Scientist: A histidine sits on a strand of this site, near a pair of phenylalanines, with arginine-bearing loops around them. The target is a bacterial cold shock domain-containing protein, and the binder is an antibody Fv, numbered sequentially along each chain.

The target: MATGTIKKLVGDRGFGFIQTEDGSDIFFHRSQVEGDAFDTLREGQTVSYEKGTDPRRGKPQAEKVSPA

The starting design: VH: QVQLQQSGPELVKPGASVKMSCKASGYTFTKFNIGWVKQRTGQGLEWIGEILLRSDKTYYNEKFKDKATLTADKSSNTAYMQLSSLTSEDSAVYFCARNNIRLFYALDYWGQGTTVTVSS VL: DIELTQSPASLSASVGETVTITCRASGNIDDFLAWYQQKQGKSPQLLVYKASSLADGVPSRFSGSGSGTQYSLKINSLQPEDFGSYYCQHYDYEPSGTFGGGTKLEIK

The predicted pose of the binder on its target:
């Protein structure tokens, strides 16, 4: 379980990016947000997440995203 | 109560352009996107493209990017598609449909279709 | 770019039979798949989203299944109103909607 800050939300496409503690960004899709809560997120908000891999792209993604 | 009402049938000549409309009601227009789909008589469905109504960004199937232009008028809750340089291959029914990102981008409500007939 | 191959292209069946229509993707689509029904002369209607979730008002005799690259729509105990065409569609947050070629379901 990691903590980061929402850097960008692309609400009309249903995804965003979390800035990790080391300053890099990790992608997340709205389906990875706990409790169907994507629409309540705001840029600058602190969130908890798990590091995972997008099976379609083979790239890192944040999973189990929730408010910290 | 969600409705997408499309403009009536069009009979046009080769080389002309046509602009059809898709008027939305029963929901907040800018919270959803509008996709456009072509169906020739007796054929399957083809995705033409999508307009993102909050940002006005447009995305096109490469096959249609020089054929179709997607626009919207947020004040009238209406999406538009213009088809240019019409040929007989453009004779089809054209549907607009609401793209629902909460349903994993499924097209959850469809217009009744606009029939375009290209004849000389 | 993802391509979808539906099979069969056409299918004849009797009322009361169970049928299965398949949709194969050229790459992993991670359940970003919907199914539509189109009756003759009508607009398509959403049946299933996210591979297996029924849309509101869709009878429980319809079910979607699959994962990865292989997906199916099953119709148990066909009713007269189920005859028509069925389409799978892949759609993603990178907009690039793709339809399968369709399956025409006809009364035997």
């Amino acid at each position: 379980m990691a903590t980061g800050t929402i850097k960008k939300l692309v609400g009309d496409r249903g995804f965003g990016f979390i800035q990790t503690e080391d300053g890099s960004d990790i992608f997340f899709h709205r389906s990875q947000v706990e409790g169907d809560a994507f629409d309540t997120l705001r840029e600058g908000q602190t969130v908890s997440y798990e590091k995972g891999t997008d099976p379609r792209r083979g790239k890192p993604q944040a999973e189990k995203v929730s408010p910290a | 109560q969600v409705q997408l009402q499309q403009s009536g049938p069009e009979l046009v000549k080769p080389g002309a352009s046509v602009k059809m409309s898709c008027k939305a009601s029963g929901y907040t227009f800018t919270k959803f996107n509008i996709g456009w789909v072509k169906q020739r008589t007796g054929q399957g469905l083809e995705w033409i493209g999508e307009i993102l109504l909050r940002s006005d960004k447009t995305y096109y199937n490469e096959k249609f990017k020089d054929k179709a232009t997607l626009t919207a008028d947020k004040s009238s809750n209406t999406a538009y598609m213009q088809l240019s340089s019409l040929t007989s291959e453009d004779s089809a029914v054209y549907f607009c449909a609401r793209n629902n990102i909460r349903l994993f981008y499924a097209l959850d409500y469809w217009g009744q279709g606009t029939t375009v007939t290209v004849s000389s | 770019d993802i391509e979808l191959t539906q099979s069969p292209a056409s299918l004849s069946a009797s009322v009361g039979e169970t049928v299965t229509i398949t949709c194969r993707a050229s790459g992993n689509i991670d359940d970003f798949l919907a199914w539509y029904q189109q009756k003759q002369g009508k607009s398509p209607q959403l049946l299933v989203y996210k591979a297996s979730s029924l849309a509101d008002g869709v009878p429980s005799r319809f079910s979607g299944s699959g994962s990865g690259t292989q997906y199916s729509l099953k119709i148990n105990s066909l009713q007269p109103e189920d005859f028509g065409s069925y389409y799978c569609q892949h759609y993603d947050y990178e907009p690039s909607g793709t339809f399968g070629g369709g399956t025409k379901l006809e009364i035997k």

Colleague: The structures are models, so every effect on binding is a prediction. Residues I call heavy or light are the antibody's, and the rest are the target's. Initially, heavy-chain loops meet Asp12, Arg13, His29, Arg30, Ser31 and Asp39. The light chain also reaches Arg13 and His29, along with Phe15, Phe27, Asp54, Arg56 and Arg57.

Scientist: What does light Y93N, in CDR-L3, do?

Colleague: It comes out behind in the prediction. Light Tyr93 packs against Phe15, Phe27, His29 and Arg57, and hydrogen-bonds to Asp54, Arg57 and, through its backbone, Arg13. With asparagine the complex cannot be modelled reliably, perhaps because this design depends on that broad ring contact.

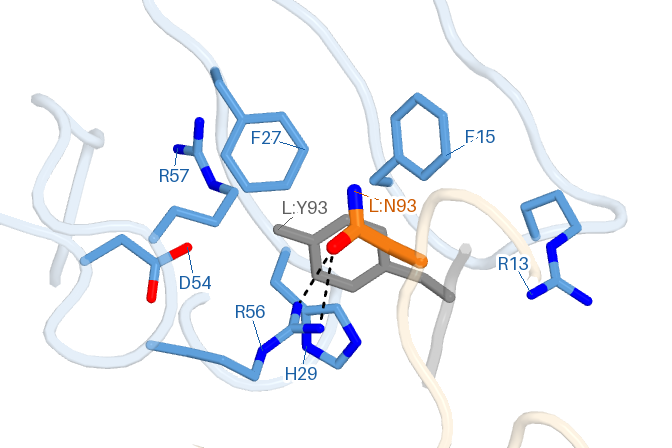
Light Y93N near Phe15, Phe27, His29 and Arg57, with the old side chain gray, the new one orange and target residues blue. These views use one predicted model apiece and draw its polar contacts as dashes; the text counts only contacts that most of the models share.

Scientist: And light S53N, in CDR-L2?

Colleague: Predicted affinity increases, and this candidate becomes the current lead. Neither serine nor asparagine touches the target consistently, and elsewhere light Asp30 stops packing on Arg56. The contacts don't explain the gain.

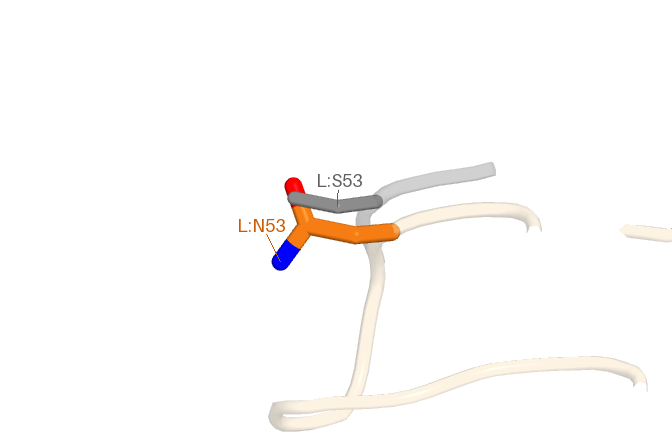
Light S53N, with no target residue close enough to draw.

Scientist: How about heavy F104Y with light F32Y?

Colleague: That is a far poorer predicted binder. In the current lead, heavy Phe104 in CDR-H3 rests on His29 and Ser31, and light Phe32 in CDR-L1 on His29. With a hydroxyl added to each ring, no dependable pose emerges. Crowding around the histidine is plausible, but either change could be responsible.

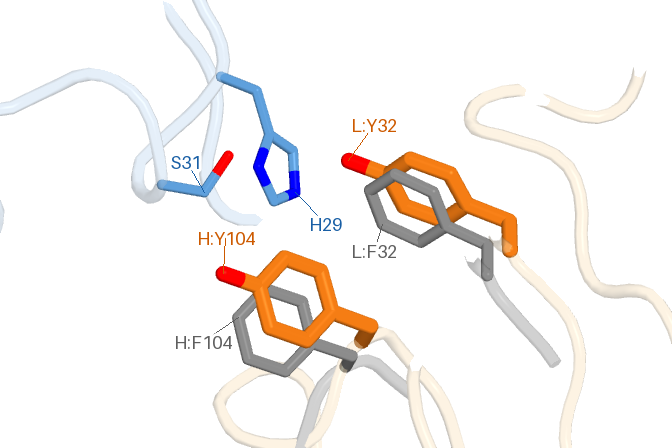
Heavy F104Y and light F32Y beside His29 and Ser31.

Scientist: What happens with light D30A/Y93N?

Colleague: It comes out ahead in the prediction, so both changes stay. Light Asp30 lay against Pro55, whereas alanine packs on Arg56, as light Phe32 now does too. Light Asn93 gives up Phe27, Asp54 and Arg57, keeps Arg13, Phe15 and His29, and hydrogen-bonds to Arg56. The smaller residues may let that arginine settle against the light chain. Y93N alone fell behind earlier, so its effect seems to depend on its surroundings.

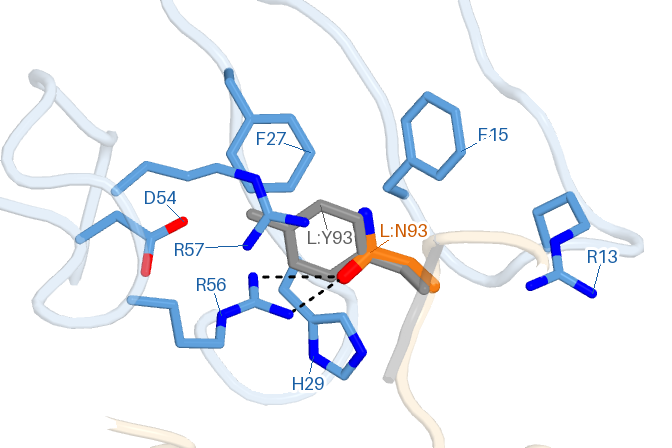
Light Y93N among Arg13, Phe15, His29 and Arg56.

Scientist: What about heavy Y105W, in CDR-H3?

Colleague: Predicted affinity decreases sharply. Heavy Tyr105 hydrogen-bonds to His29 and the backbone of Arg13, linking a strand and a loop of the target. Tryptophan leaves the placement uncertain, probably because its larger ring, with no hydroxyl, cannot reproduce that link.

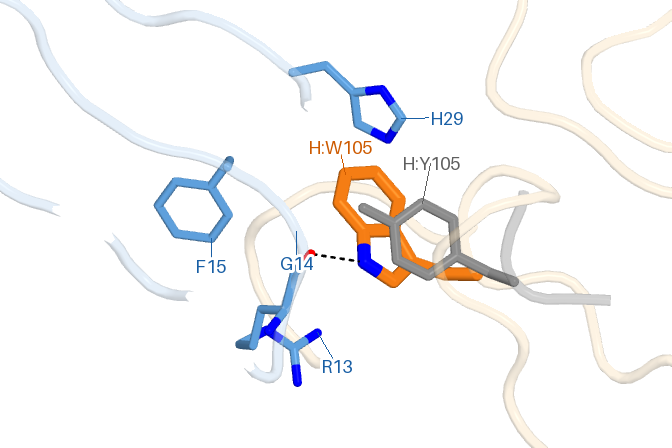
Heavy Y105W near Arg13, Gly14, Phe15 and His29.

Scientist: And light F32L?

Colleague: It falls far behind in the prediction, with no trustworthy pose. Light Phe32 packs on both His29 and Arg56. Leucine is hydrophobic too, but lacks a flat aromatic face, which likely suits the planar imidazole and guanidinium groups.

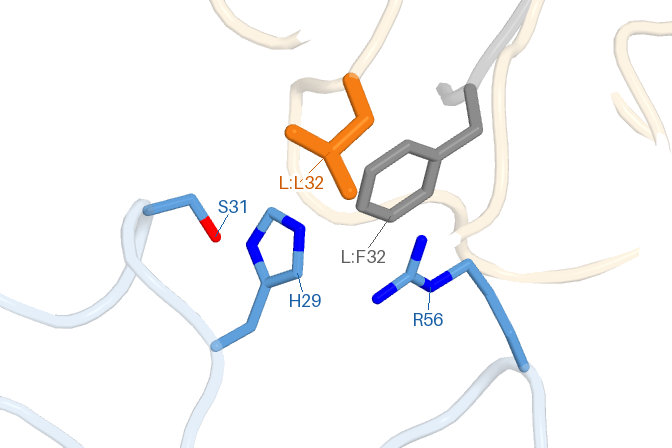
Light F32L beside His29, Ser31 and Arg56.

Scientist: How does heavy R54N with light F32H fare?

Colleague: This candidate is a much poorer predicted binder. Heavy Arg54 in CDR-H2 packs on Asp12, and light Phe32 on His29 and Arg56; once they are replaced, the docking is unresolved. Histidine is aromatic but smaller and more polar, so it may pack less well, though the heavy change could also contribute.

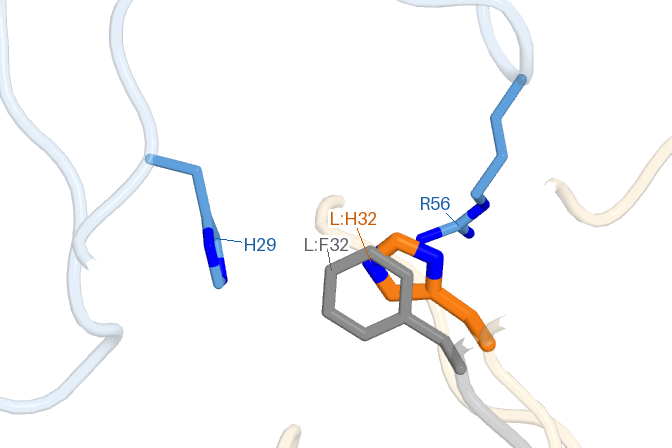
Light F32H next to His29 and Arg56.

Scientist: What of light F32W/D92S?

Colleague: Predicted affinity decreases. Tryptophan preserves the packing on His29 and Arg56. But light Asp92 in CDR-L3 had salt bridges to Arg56 and Arg57 and a backbone hydrogen bond to Arg13, while serine only grazes Arg56. Light Glu94 also loses its salt bridge to Arg57, and light Asn93 leaves His29. Removing an acid beside these arginines is a likely cost, although the bulkier ring may share the blame.

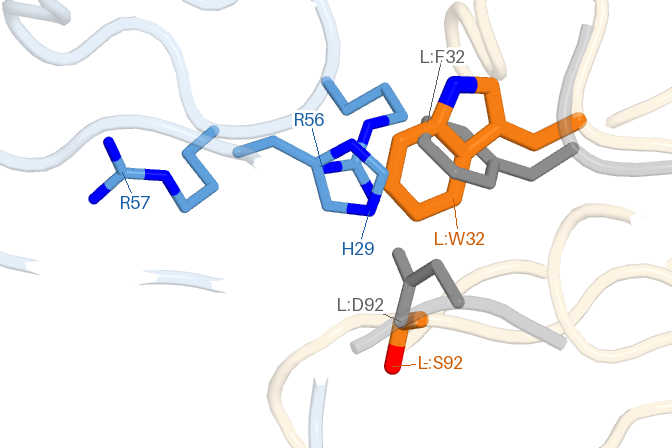
Light F32W/D92S with His29, Arg56 and Arg57.

Scientist: And heavy Y105F with light N28G?

Colleague: It comes out well behind in the prediction and has no settled pose. Phenylalanine lacks the hydroxyl available to heavy Tyr105 for bonding with Arg13 and His29. Glycine removes the side chain of light Asn28, which rests on Pro55, and may loosen CDR-L1. Their effects can't be separated.

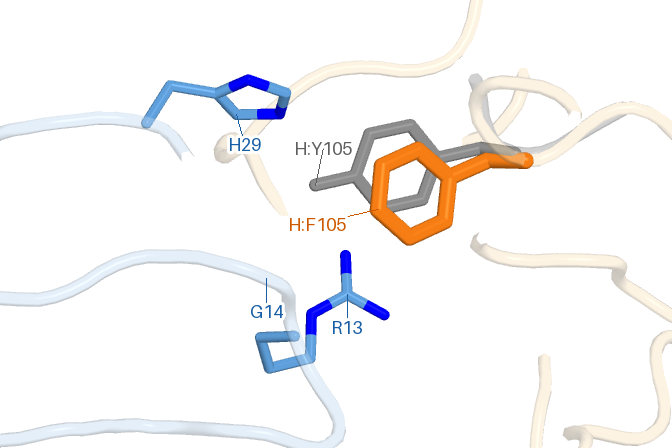
Heavy Y105F, laid onto the earlier design's pose, near Arg13, Gly14 and His29.

Scientist: What does heavy R54K with light F32Y give?

Colleague: A large decrease in predicted affinity, and an unreliable model of the complex. Lysine keeps the positive charge of heavy Arg54 beside Asp12, while tyrosine adds a hydroxyl to the ring against His29 and Arg56. Both candidates with light Tyr32 fare badly, which casts suspicion on it, but neither tests it alone.

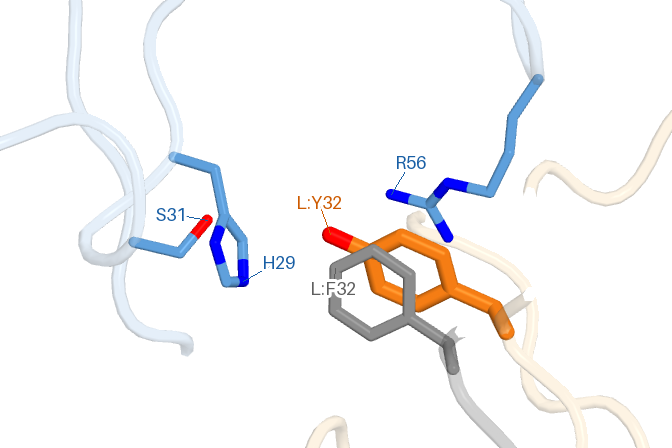
Light F32Y near His29, Ser31 and Arg56.

Scientist: How about heavy N99L with light Y91G?

Colleague: It is a better predicted binder and takes over as the current lead. Heavy position 99 in CDR-H3 makes no lasting target contact with either residue. Light Tyr91 in CDR-L3 only brushed Arg13, glycine has no steady contact, and heavy Phe104 comes off His29. These contacts don't account for the gain, which may come from how the antibody's own loops fit together.

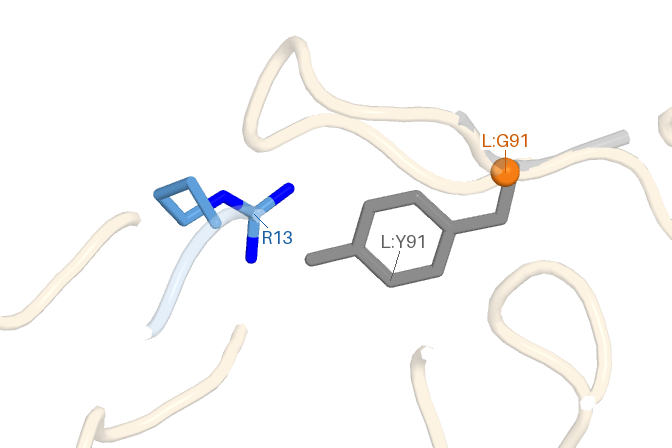
Light Y91G near Arg13.

Scientist: And light N28I/I29F?

Colleague: The prediction puts it far behind. Light Asn28 sits against Pro55, and light Ile29 makes marginal contact with Arg56. The replacements yield no convincing pose, possibly because the extra hydrophobic bulk reshapes CDR-L1.

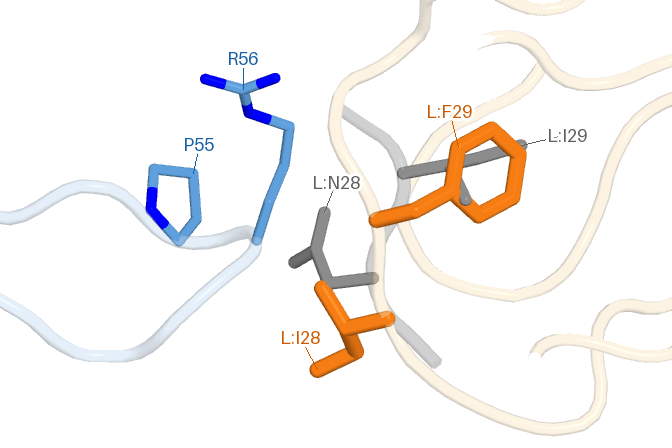
Light N28I/I29F, laid onto the earlier design's pose, by Pro55 and Arg56.

Scientist: What about light N28Q?

Colleague: Predicted affinity is essentially unchanged, so light Asn28 stays. The longer amide keeps Pro55 and reaches Arg56, and light Pro95 now packs on Arg13. Added contact does not necessarily bring a gain.

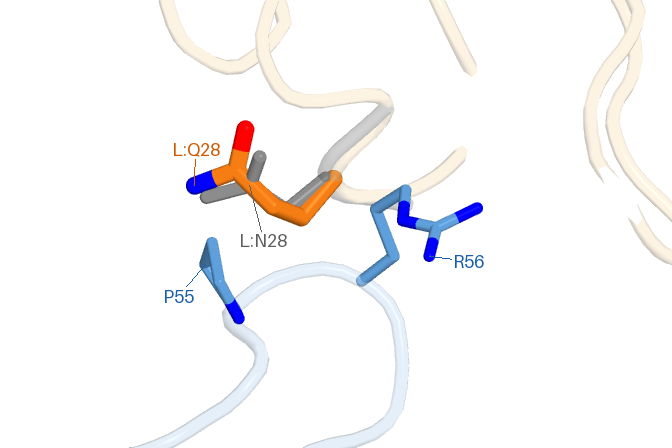
Light N28Q beside Pro55 and Arg56.

Scientist: How does heavy L99N with light N93Y do?

Colleague: Restoring those starting residues gives a poorer predicted binder. Heavy position 99 still has no steady target contact. Light Tyr93 keeps Arg13, Phe15 and His29 and adds packing on Phe27, Arg56 and Arg57, but hydrogen-bonds to Arg57 in place of Arg56. That exchange, or the loss of leucine, may outweigh the wider footprint.

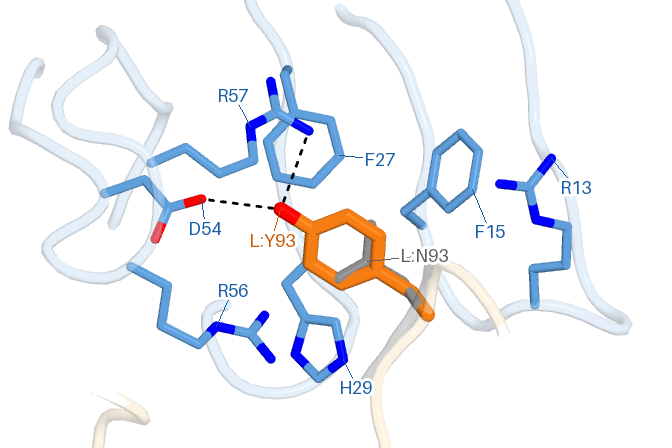
Light N93Y among Phe15, Phe27, His29, Arg56 and Arg57.

Scientist: And heavy Y105S with light A30G?

Colleague: Predicted affinity decreases greatly, and the pose becomes uncertain. Serine has a hydroxyl but is probably too short to link Arg13 and His29 as heavy Tyr105 does. Glycine also removes the methyl that light Ala30 sets against Arg56, so either loss could matter.

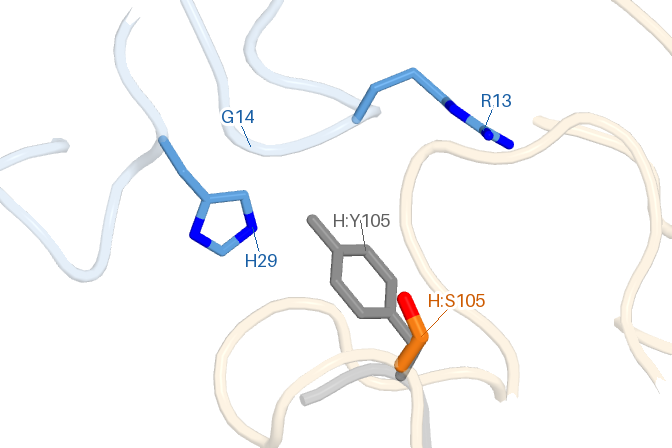
Heavy Y105S near Arg13, Gly14 and His29.

Scientist: What happens with heavy R54N and light N93F?

Colleague: That candidate comes out behind in the prediction. Heavy Asn54 packs on Asp12, which the arginine hardly touches in the current lead. Light Phe93 keeps the backbone bond to Arg13 and packs on Arg13, Phe15, Phe27 and His29, but loses the hydrogen bond to Arg56. Like the tyrosine candidate, this suggests that the bond matters more here than ring packing, though neither isolates it.

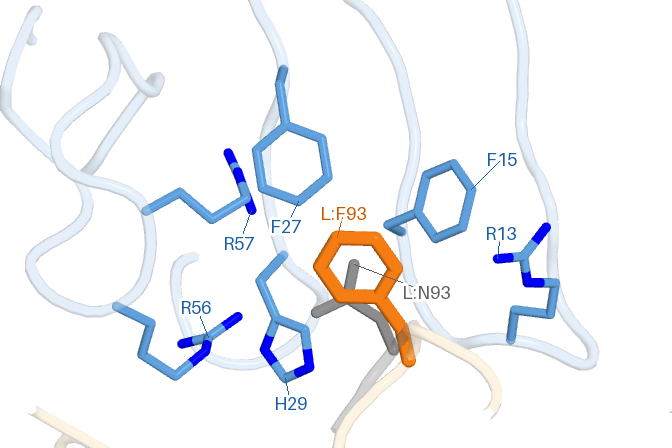
Light N93F with Arg13, Phe15, Phe27, His29 and Arg56.

Scientist: What about heavy Y105W with light P95Y?

Colleague: It is a far poorer predicted binder. Tryptophan packs on Arg13, His29 and Arg30 but makes neither of the hydrogen bonds of heavy Tyr105. Light Tyr95 in CDR-L3 loses proline's faint contact with Arg13. Light Asn93 gains a hydrogen bond to His29, while heavy Asn33 loses its bond to the Asp12 backbone. As Y105W also fell behind alone, packing seems a poor substitute for the tyrosine's bonds.

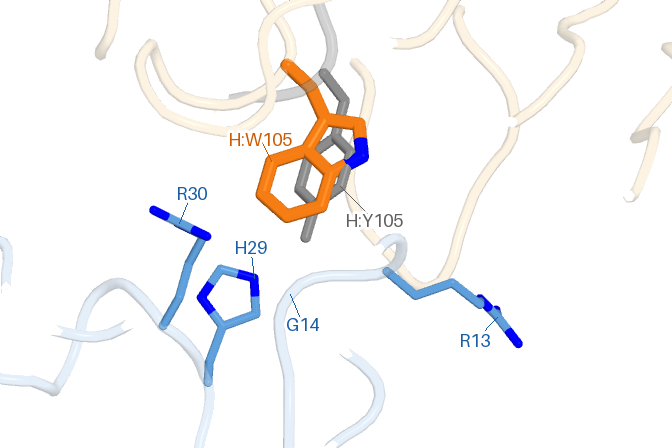
Heavy Y105W against Arg13, His29 and Arg30.

Scientist: And heavy Y105Q with light D92W?

Colleague: It ends up far behind in the prediction, without a credible pose. Glutamine can hydrogen-bond but lacks the rigid reach of heavy Tyr105 toward Arg13 and His29. Tryptophan replaces the acid that pairs light Asp92 with Arg56. Either could disrupt the interface.

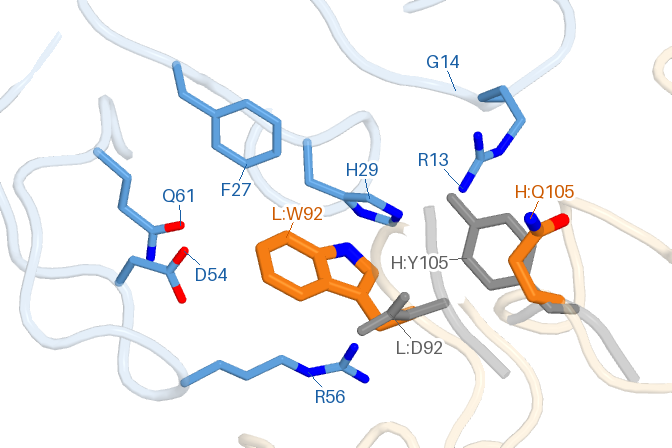
Light D92W and heavy Y105Q near Arg13, His29 and Arg56.

Scientist: Which design is best overall?

Colleague: The one carrying heavy N99L and light D30A/S53N/Y91G/Y93N. It is a far better predicted binder than the start, and its interface is modelled with confidence.

Its sequence: VH: QVQLQQSGPELVKPGASVKMSCKASGYTFTKFNIGWVKQRTGQGLEWIGEILLRSDKTYYNEKFKDKATLTADKSSNTAYMQLSSLTSEDSAVYFCARLNIRLFYALDYWGQGTTVTVSS VL: DIELTQSPASLSASVGETVTITCRASGNIADFLAWYQQKQGKSPQLLVYKASNLADGVPSRFSGSGSGTQYSLKINSLQPEDFGSYYCQHGDNEPSGTFGGGTKLEIK

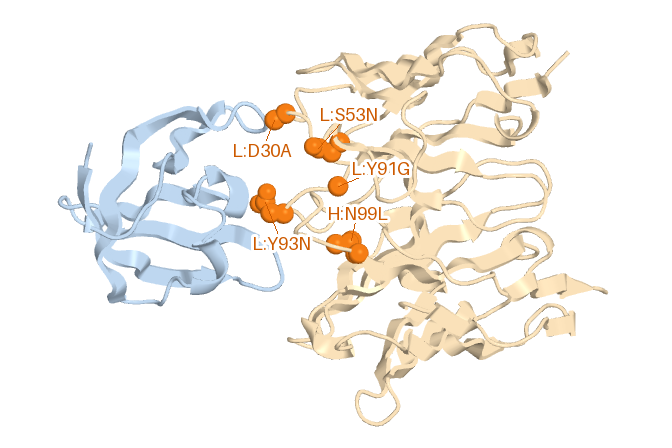
The final complex, with the target pale blue, the binder pale orange and side chains that differ from the start as orange spheres.

Scientist: So what does this target want from a binder?

Colleague: The predictions favor a close fit around Arg13, His29 and Arg56. That means tyrosine at heavy 105, hydrogen-bonding to His29 and the Arg13 backbone; phenylalanine at light 32, against His29 and Arg56; and an acid at light 92, paired with Arg56. Small light Ala30 and polar light Asn93 are favored together, both meeting Arg56.

Around that core, the final model has the backbone of light 92 to 94 bonding to Arg13, and heavy Glu50 forming a salt bridge with it. Heavy Asn33 and Ser55 hydrogen-bond to Asp12, heavy Leu52, Ile101 and Phe104 supply packing, and heavy Arg102 pairs with Asp39 despite lying near Arg30. Positions without steady target contact also appear to matter.

The predictions argue against replacing heavy Tyr105 or light Phe32 and, less firmly, against removing the charge at light 92, adding hydrophobic bulk at light 28 and 29, or returning a ring to light 93 simply to touch more of the target.